The target is the bacterial HTH-type transcriptional activator HxlR.

Target sequence: MAQKSFEDYMECPFHLAMSVLEGRWKFAILYVLSARGTLRFKELERSVPGISTRMLTKELKHLESHGIVRRVPYATVPPKVEYSLTDIGISVSPVIDEISKWGEQYLASVDPSTS

Starting antibody Fv, numbered sequentially along each chain: VH: QVQLVQSGAEVKKPGSSVKVSCKASGYRVIYRAISWVRQAPGQGLEWMGWILSISGWINYAQKFQGRVIITADESSNTAYMELNSLKSEDTAVYYCAKLRRFSLSLTKGSEIDGLDIWGQGTMVTVSS VL: DIVLTQTPLSLPVSLGDQASISCRSSQSLVDNKGNTYLHWYLQKPGQSPKLLIYKVSERYSGVPDRFSGSGSGTDFTLKISRVEAEDLGVYFCSQFDFFTGSTFGAGTKLELK

All structures and binding outcomes given here are computed predictions, not measurements.

The first mutant combines VH p.Ile58Gly and VL p.Phe99Ser. VH Ile58 only grazes target Pro49 and Gly50, while VL Phe99 rests against target Tyr31, Val32, Arg36 and Ser47. The pair is predicted to improve binding and becomes the current lead. VH Gly58 makes backbone-to-backbone hydrogen bonds with target Pro49 and Gly50, and VL Ser99 hydrogen-bonds to target Arg36 and the Ser47 backbone. Smaller residues may allow a closer approach, although neither swap is tested alone.

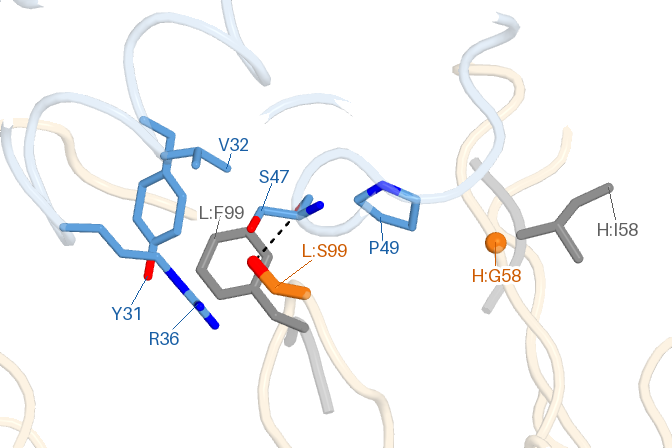
VL p.Phe99Ser and VH p.Ile58Gly near target Tyr31, Val32, Arg36, Ser47 and Pro49, with old side chains gray, new ones orange and target residues blue. Only one of the repeated predictions is pictured each time, with dashes for its possible hydrogen bonds; some don't hold up in repeat predictions, and the text doesn't count them.

VH p.Thr107Tyr is paired with VL p.Phe98Leu. VH Thr107 touches target Ser93 and Pro94 and hydrogen-bonds to Asp97 through side chain and backbone; VL Phe98 contacts target Ala28, Tyr31, Val32 and Pro49. The predicted consequence is greatly weakened binding, and the lead stands. VH Tyr107 loses target Ser93 and the side-chain bond to Asp97, while VL Leu98 loses target Ala28 and Val32. A misplaced hydroxyl and reduced nonpolar coverage may both contribute.

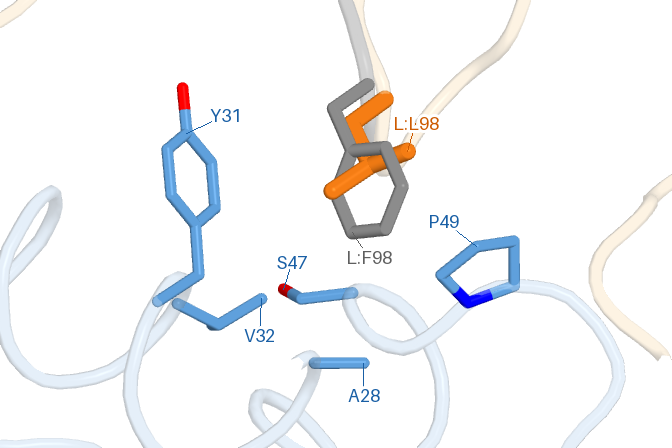
VL p.Phe98Leu beside target Ala28, Tyr31, Val32, Ser47 and Pro49.

VH p.Ser55Leu and VH p.Arg100Leu replace residues that skim the target, at Arg24 and Trp25 and at Ser115, respectively. With these swaps, the modelled complex seems more loosely bound, and neither is kept. VH Leu55 remains marginal and VH Leu100 has no stable partner, so the contacts do little to explain the decline.

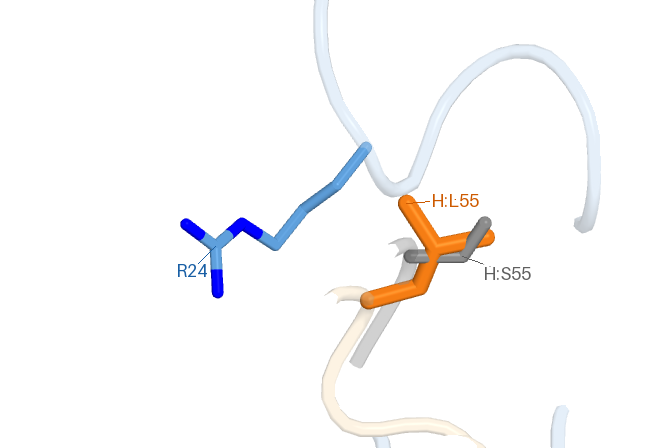
VH p.Ser55Leu beside target Arg24.

VH p.Gly58Lys alters the residue bonded to the backbone of target Pro49 and Gly50, and VH p.Leu104Asn alters one lying against target Phe27 and Tyr31. The mutant is classified computationally as strongly affinity-reducing and is discarded. No reliable binding mode emerges. Lysine may crowd the close backbone pairing, and a polar amide may suit the aromatic surface poorly.

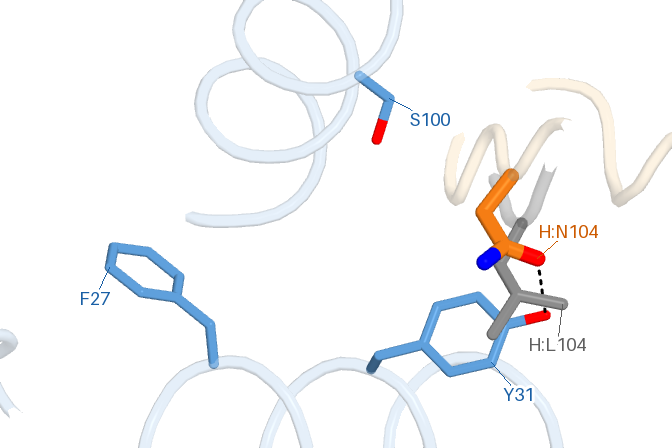
VH p.Leu104Asn with target Phe27, Tyr31 and Ser100.

In the mutant carrying VH p.Asn59Asp and VL p.Phe98Met, both original residues touch target Pro49, and the phenylalanine also covers Ala28, Tyr31 and Val32. All told, this variant is predicted to bind far more weakly, leaving the lead unchanged. VH Asp59 merely brushes target Arg46, and VH Gly58 loses its bond to target Pro49. VL Met98 retains only target Tyr31 and Pro49, suggesting that a flexible chain fills this site less well than a ring.

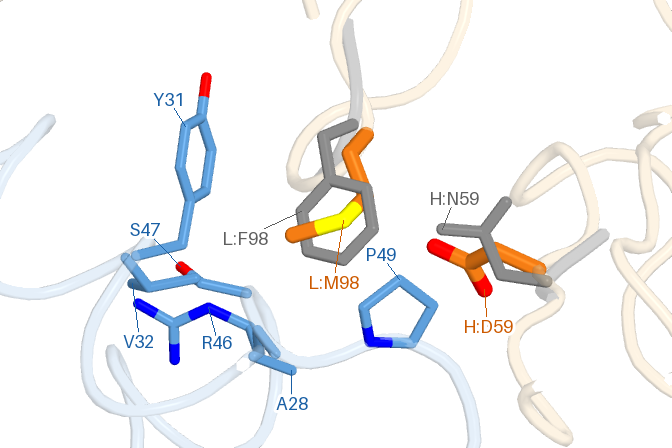
VL p.Phe98Met and VH p.Asn59Asp among target Ala28, Tyr31, Val32, Arg46, Ser47 and Pro49.

The binder next receives VH p.Arg32Val and VH p.Trp57Leu. The arginine lies against target Leu107 and Thr114; the tryptophan covers target Trp25, Phe27 and Ala28 and hydrogen-bonds to the Arg24 backbone. The computed outcome for binding is a steep decline, so both swaps are dropped. VH Val32 makes no lasting contact, VH Leu57 shifts to target Ala28 and Tyr31, and VH Gly58 trades its backbone partners for target Ser47. Losing the broad indole and its hydrogen-bond donor plausibly lets the loop slip.

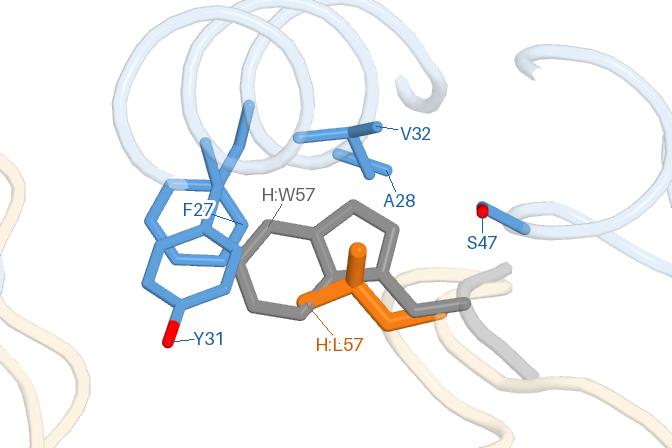
VH p.Trp57Leu, with the old binder superposed on the new pose, near target Phe27, Ala28, Tyr31, Val32 and Ser47.

VH p.Trp57Gln replaces the same tryptophan, and VH p.Leu104Val shortens the side chain resting on target Phe27 and Tyr31. Together they are predicted to impair binding severely and are not retained. The complex cannot be placed with confidence. Both swaps remove nonpolar surface around target Phe27, a possible shared cause.

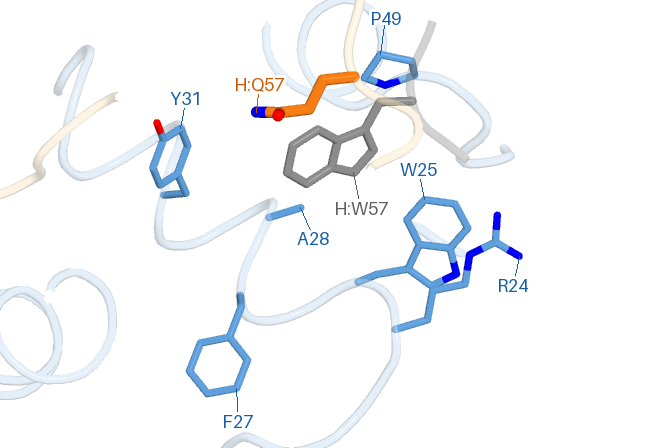
VH p.Trp57Gln with target Arg24, Trp25, Phe27, Ala28, Tyr31 and Pro49.

VH p.Ser105Ile replaces a hydrogen-bond partner of target Asp97, while VL p.Phe98Lys replaces the ring beside target Tyr31 and Val32. The expected consequence is much weaker binding, and the current lead holds. The predicted pose is too uncertain to assign contacts. Isoleucine lacks a hydroxyl for the carboxylate, and lysine brings charge to a largely nonpolar patch; either could be responsible.

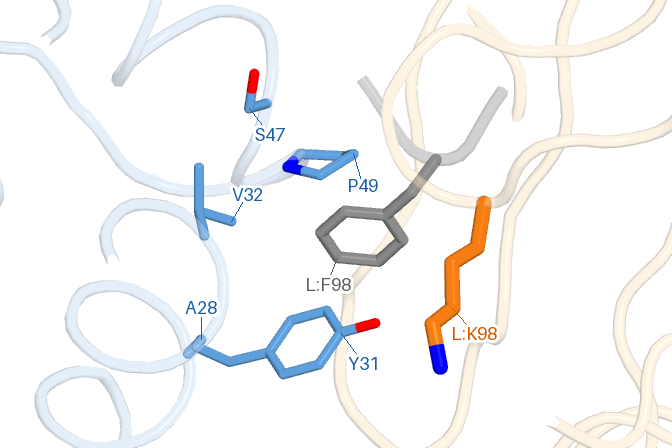
VL p.Phe98Lys with target Ala28, Tyr31, Val32, Ser47 and Pro49.

VH p.Leu104Lys and VH p.Leu106Val alter leucines that share target Phe27 and Tyr31. VH Leu106 also reaches target Leu30, Ser93 and Ile96, and its backbone hydrogen-bonds to target Ser34 and Asp97. With this pair, the predicted complex seems far more loosely bound, and the mutant is set aside. No dependable pose is found. Added charge and a shorter side chain may both leave this hydrophobic surface poorly covered.

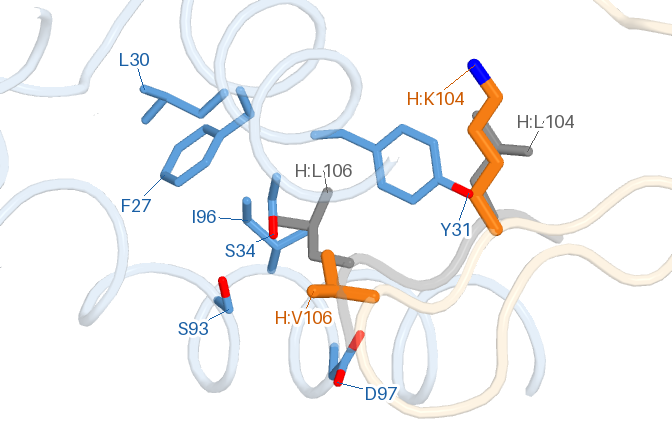
VH p.Leu106Val and VH p.Leu104Lys with target Phe27, Leu30, Tyr31, Ser34, Ser93, Ile96 and Asp97.

VH p.Tyr27Lys and VH p.Trp50Ile remove rings that touch target Ser113 and Pro49, respectively. The mutant's predicted class is strongly affinity-reducing, so the lead is unchanged. VH Lys27 only grazes target Asp111 to Ser113, VH Ile50 has no consistent contact, and VH Trp57 loses target Arg24 and Trp25. The rings may therefore help position neighbouring residues as well as touch the target.

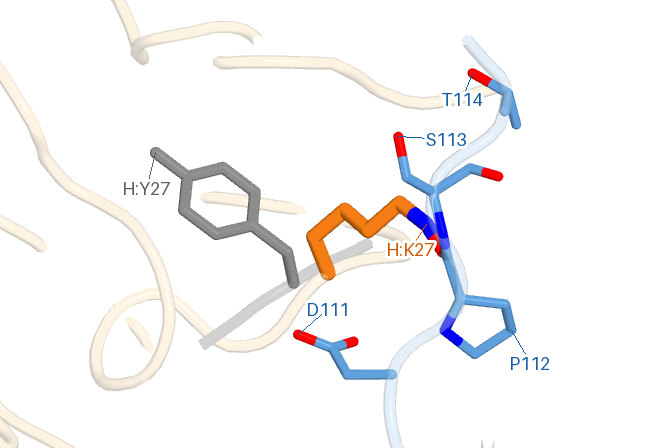
VH p.Tyr27Lys near target Asp111, Pro112, Ser113 and Thr114.

VH p.Leu106Glu changes the residue nestled among target Phe27, Leu30 and Ile96, and VL p.Phe98Trp enlarges the ring on target Ala28, Tyr31, Val32 and Pro49. Overall, the variant is expected to bind much more weakly and is not carried forward. VL Trp98 keeps the same partners. VH Glu106 hydrogen-bonds to target Ser93 but loses Phe27, Leu30, Ile96 and its backbone bonds. A carboxylate at a hydrophobic site is a plausible cause, though the tryptophan cannot be excluded.

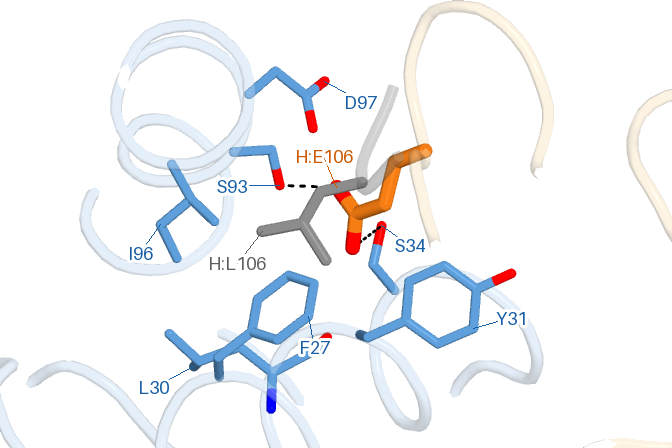
VH p.Leu106Glu with target Phe27, Leu30, Tyr31, Ser34, Ser93, Ile96 and Asp97.

The swaps VH p.Arg28Thr and VH p.Leu106Ile are made together. The arginine touches target Asp111 and bonds to it through the backbone, while the leucine occupies the site around target Phe27, Leu30 and Ile96. The predicted outcome for binding is an improvement, and this mutant becomes the current lead. VH Thr28 adds a side-chain hydrogen bond to target Asp111, and VH Ile106 preserves all the leucine's contacts. Elsewhere, the VH Ile54 backbone bonds to target Arg24, and VL Tyr60 to target Ser115. A short, well-placed hydroxyl and conserved hydrophobic bulk may explain the gain, but their shares are unresolved.

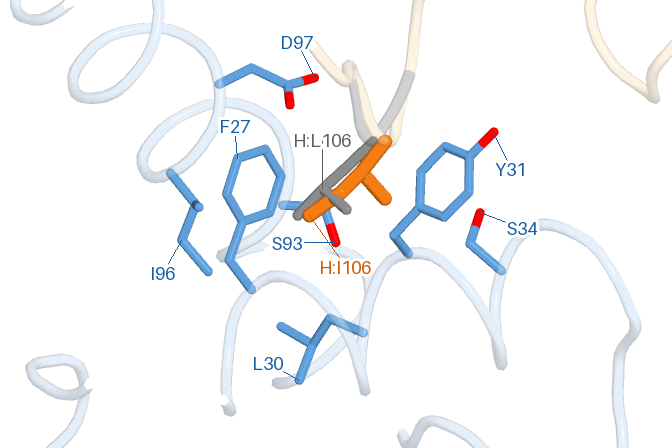
VH p.Leu106Ile with target Phe27, Leu30, Tyr31, Ser34, Ser93, Ile96 and Asp97.

VH p.Ile106Asn revisits that hydrophobic site, alongside VL p.Ser99Ile, which replaces the serine bonded to target Arg36 and Ser47. The combination is expected to impair binding greatly and is rejected. VH Asn106 loses target Phe27, Leu30 and Ile96, while VL Ile99 touches target Val32, Arg36 and Ser47 without hydrogen bonding. Each new side chain appears mismatched in polarity to its site.

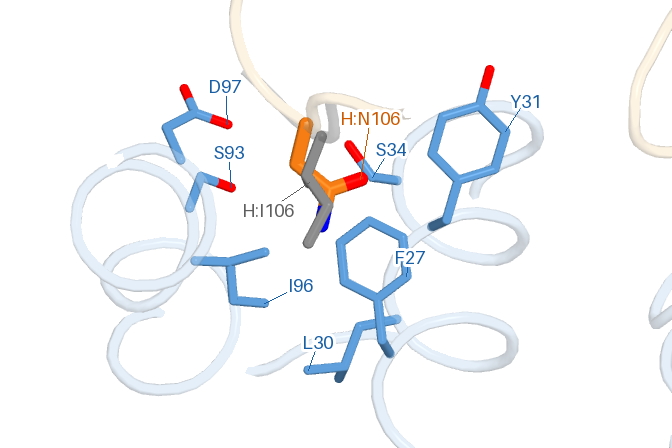
VH p.Ile106Asn with target Phe27, Leu30, Tyr31, Ser34, Ser93, Ile96 and Asp97.

VH p.Tyr27Ala removes the ring against target Ser113, and VL p.Ser99Lys removes the hydroxyl serving target Arg36 and Ser47. The modelled consequence is sharply weakened binding, so the lead stays. VH Ala27 scarcely reaches target Asp111. VL Lys99 places positive charge beside target Arg36, whose salt bridge with VL Asp97 disappears. Repulsion probably adds to the cost of the missing ring.

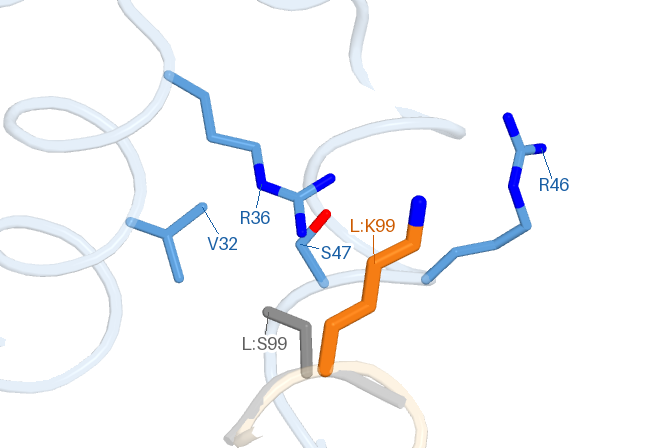
VL p.Ser99Lys near target Val32, Arg36, Arg46 and Ser47.

VH p.Ser55Tyr and VH p.Lys108Asn change residues in slight contact with the target, the first at Arg24 and Trp25 and the second at Asp97. With both, the computed complex seems more loosely bound, and neither is adopted. VH Tyr55 settles against target Arg24 and VH Asn108 stays marginal, but VH Thr28 loses its bonds to target Asp111, and VH Arg32 leaves target Leu107. The larger ring may nudge the binder out of position.

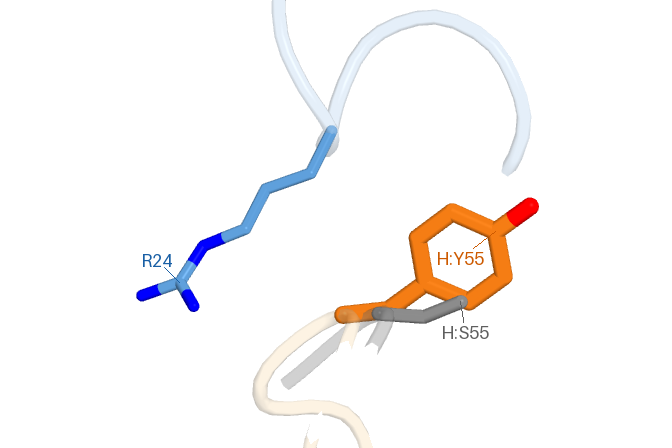
VH p.Ser55Tyr beside target Arg24.

The best design carries VH p.Arg28Thr, VH p.Ile58Gly, VH p.Leu106Ile and VL p.Phe99Ser. Its modelled interface is confident, and it is predicted to bind far better than the starting Fv.

Final sequence: VH: QVQLVQSGAEVKKPGSSVKVSCKASGYTVIYRAISWVRQAPGQGLEWMGWILSISGWGNYAQKFQGRVIITADESSNTAYMELNSLKSEDTAVYYCAKLRRFSLSITKGSEIDGLDIWGQGTMVTVSS VL: DIVLTQTPLSLPVSLGDQASISCRSSQSLVDNKGNTYLHWYLQKPGQSPKLLIYKVSERYSGVPDRFSGSGSGTDFTLKISRVEAEDLGVYFCSQFDFSTGSTFGAGTKLELK

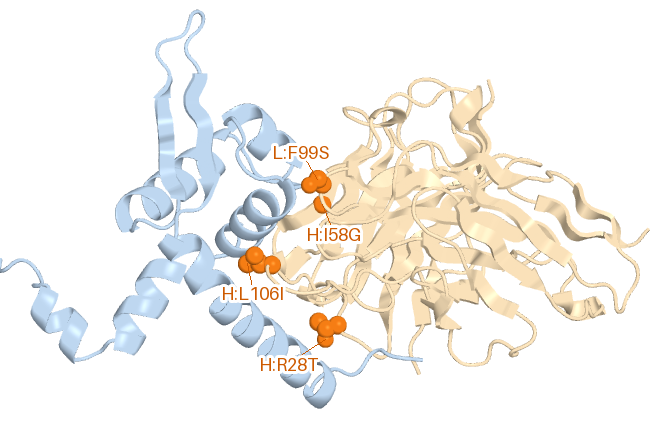
The whole final complex, with the target pale blue, the binder pale orange and side chains that differ from the start as orange spheres.

Because every mutant carries paired swaps, preferences at single positions remain inferences. The predictions favor a nonpolar core: VH Leu104 on target Phe27 and Tyr31, isoleucine or leucine at VH 106 reaching target Leu30 and Ile96, VH Trp57 over target Trp25 to Ala28, and VL Phe98 across target Ala28, Tyr31, Val32 and Pro49. VH Tyr27, Arg32 and Trp50 appear worth retaining at the margins.

Around this core, they favor small hydroxyl-bearing residues: VH Ser105 and Thr107 for target Asp97, VH Thr28 for target Asp111, and VL Ser99 for target Arg36 and Ser47. Glycine at VH 58 suits backbone pairing with target Pro49 and Gly50. They disfavor charged, polar or smaller replacements in the core, positive charge beside target Arg36, and added bulk at VH 55, VH 58, VH 107 or VL 99.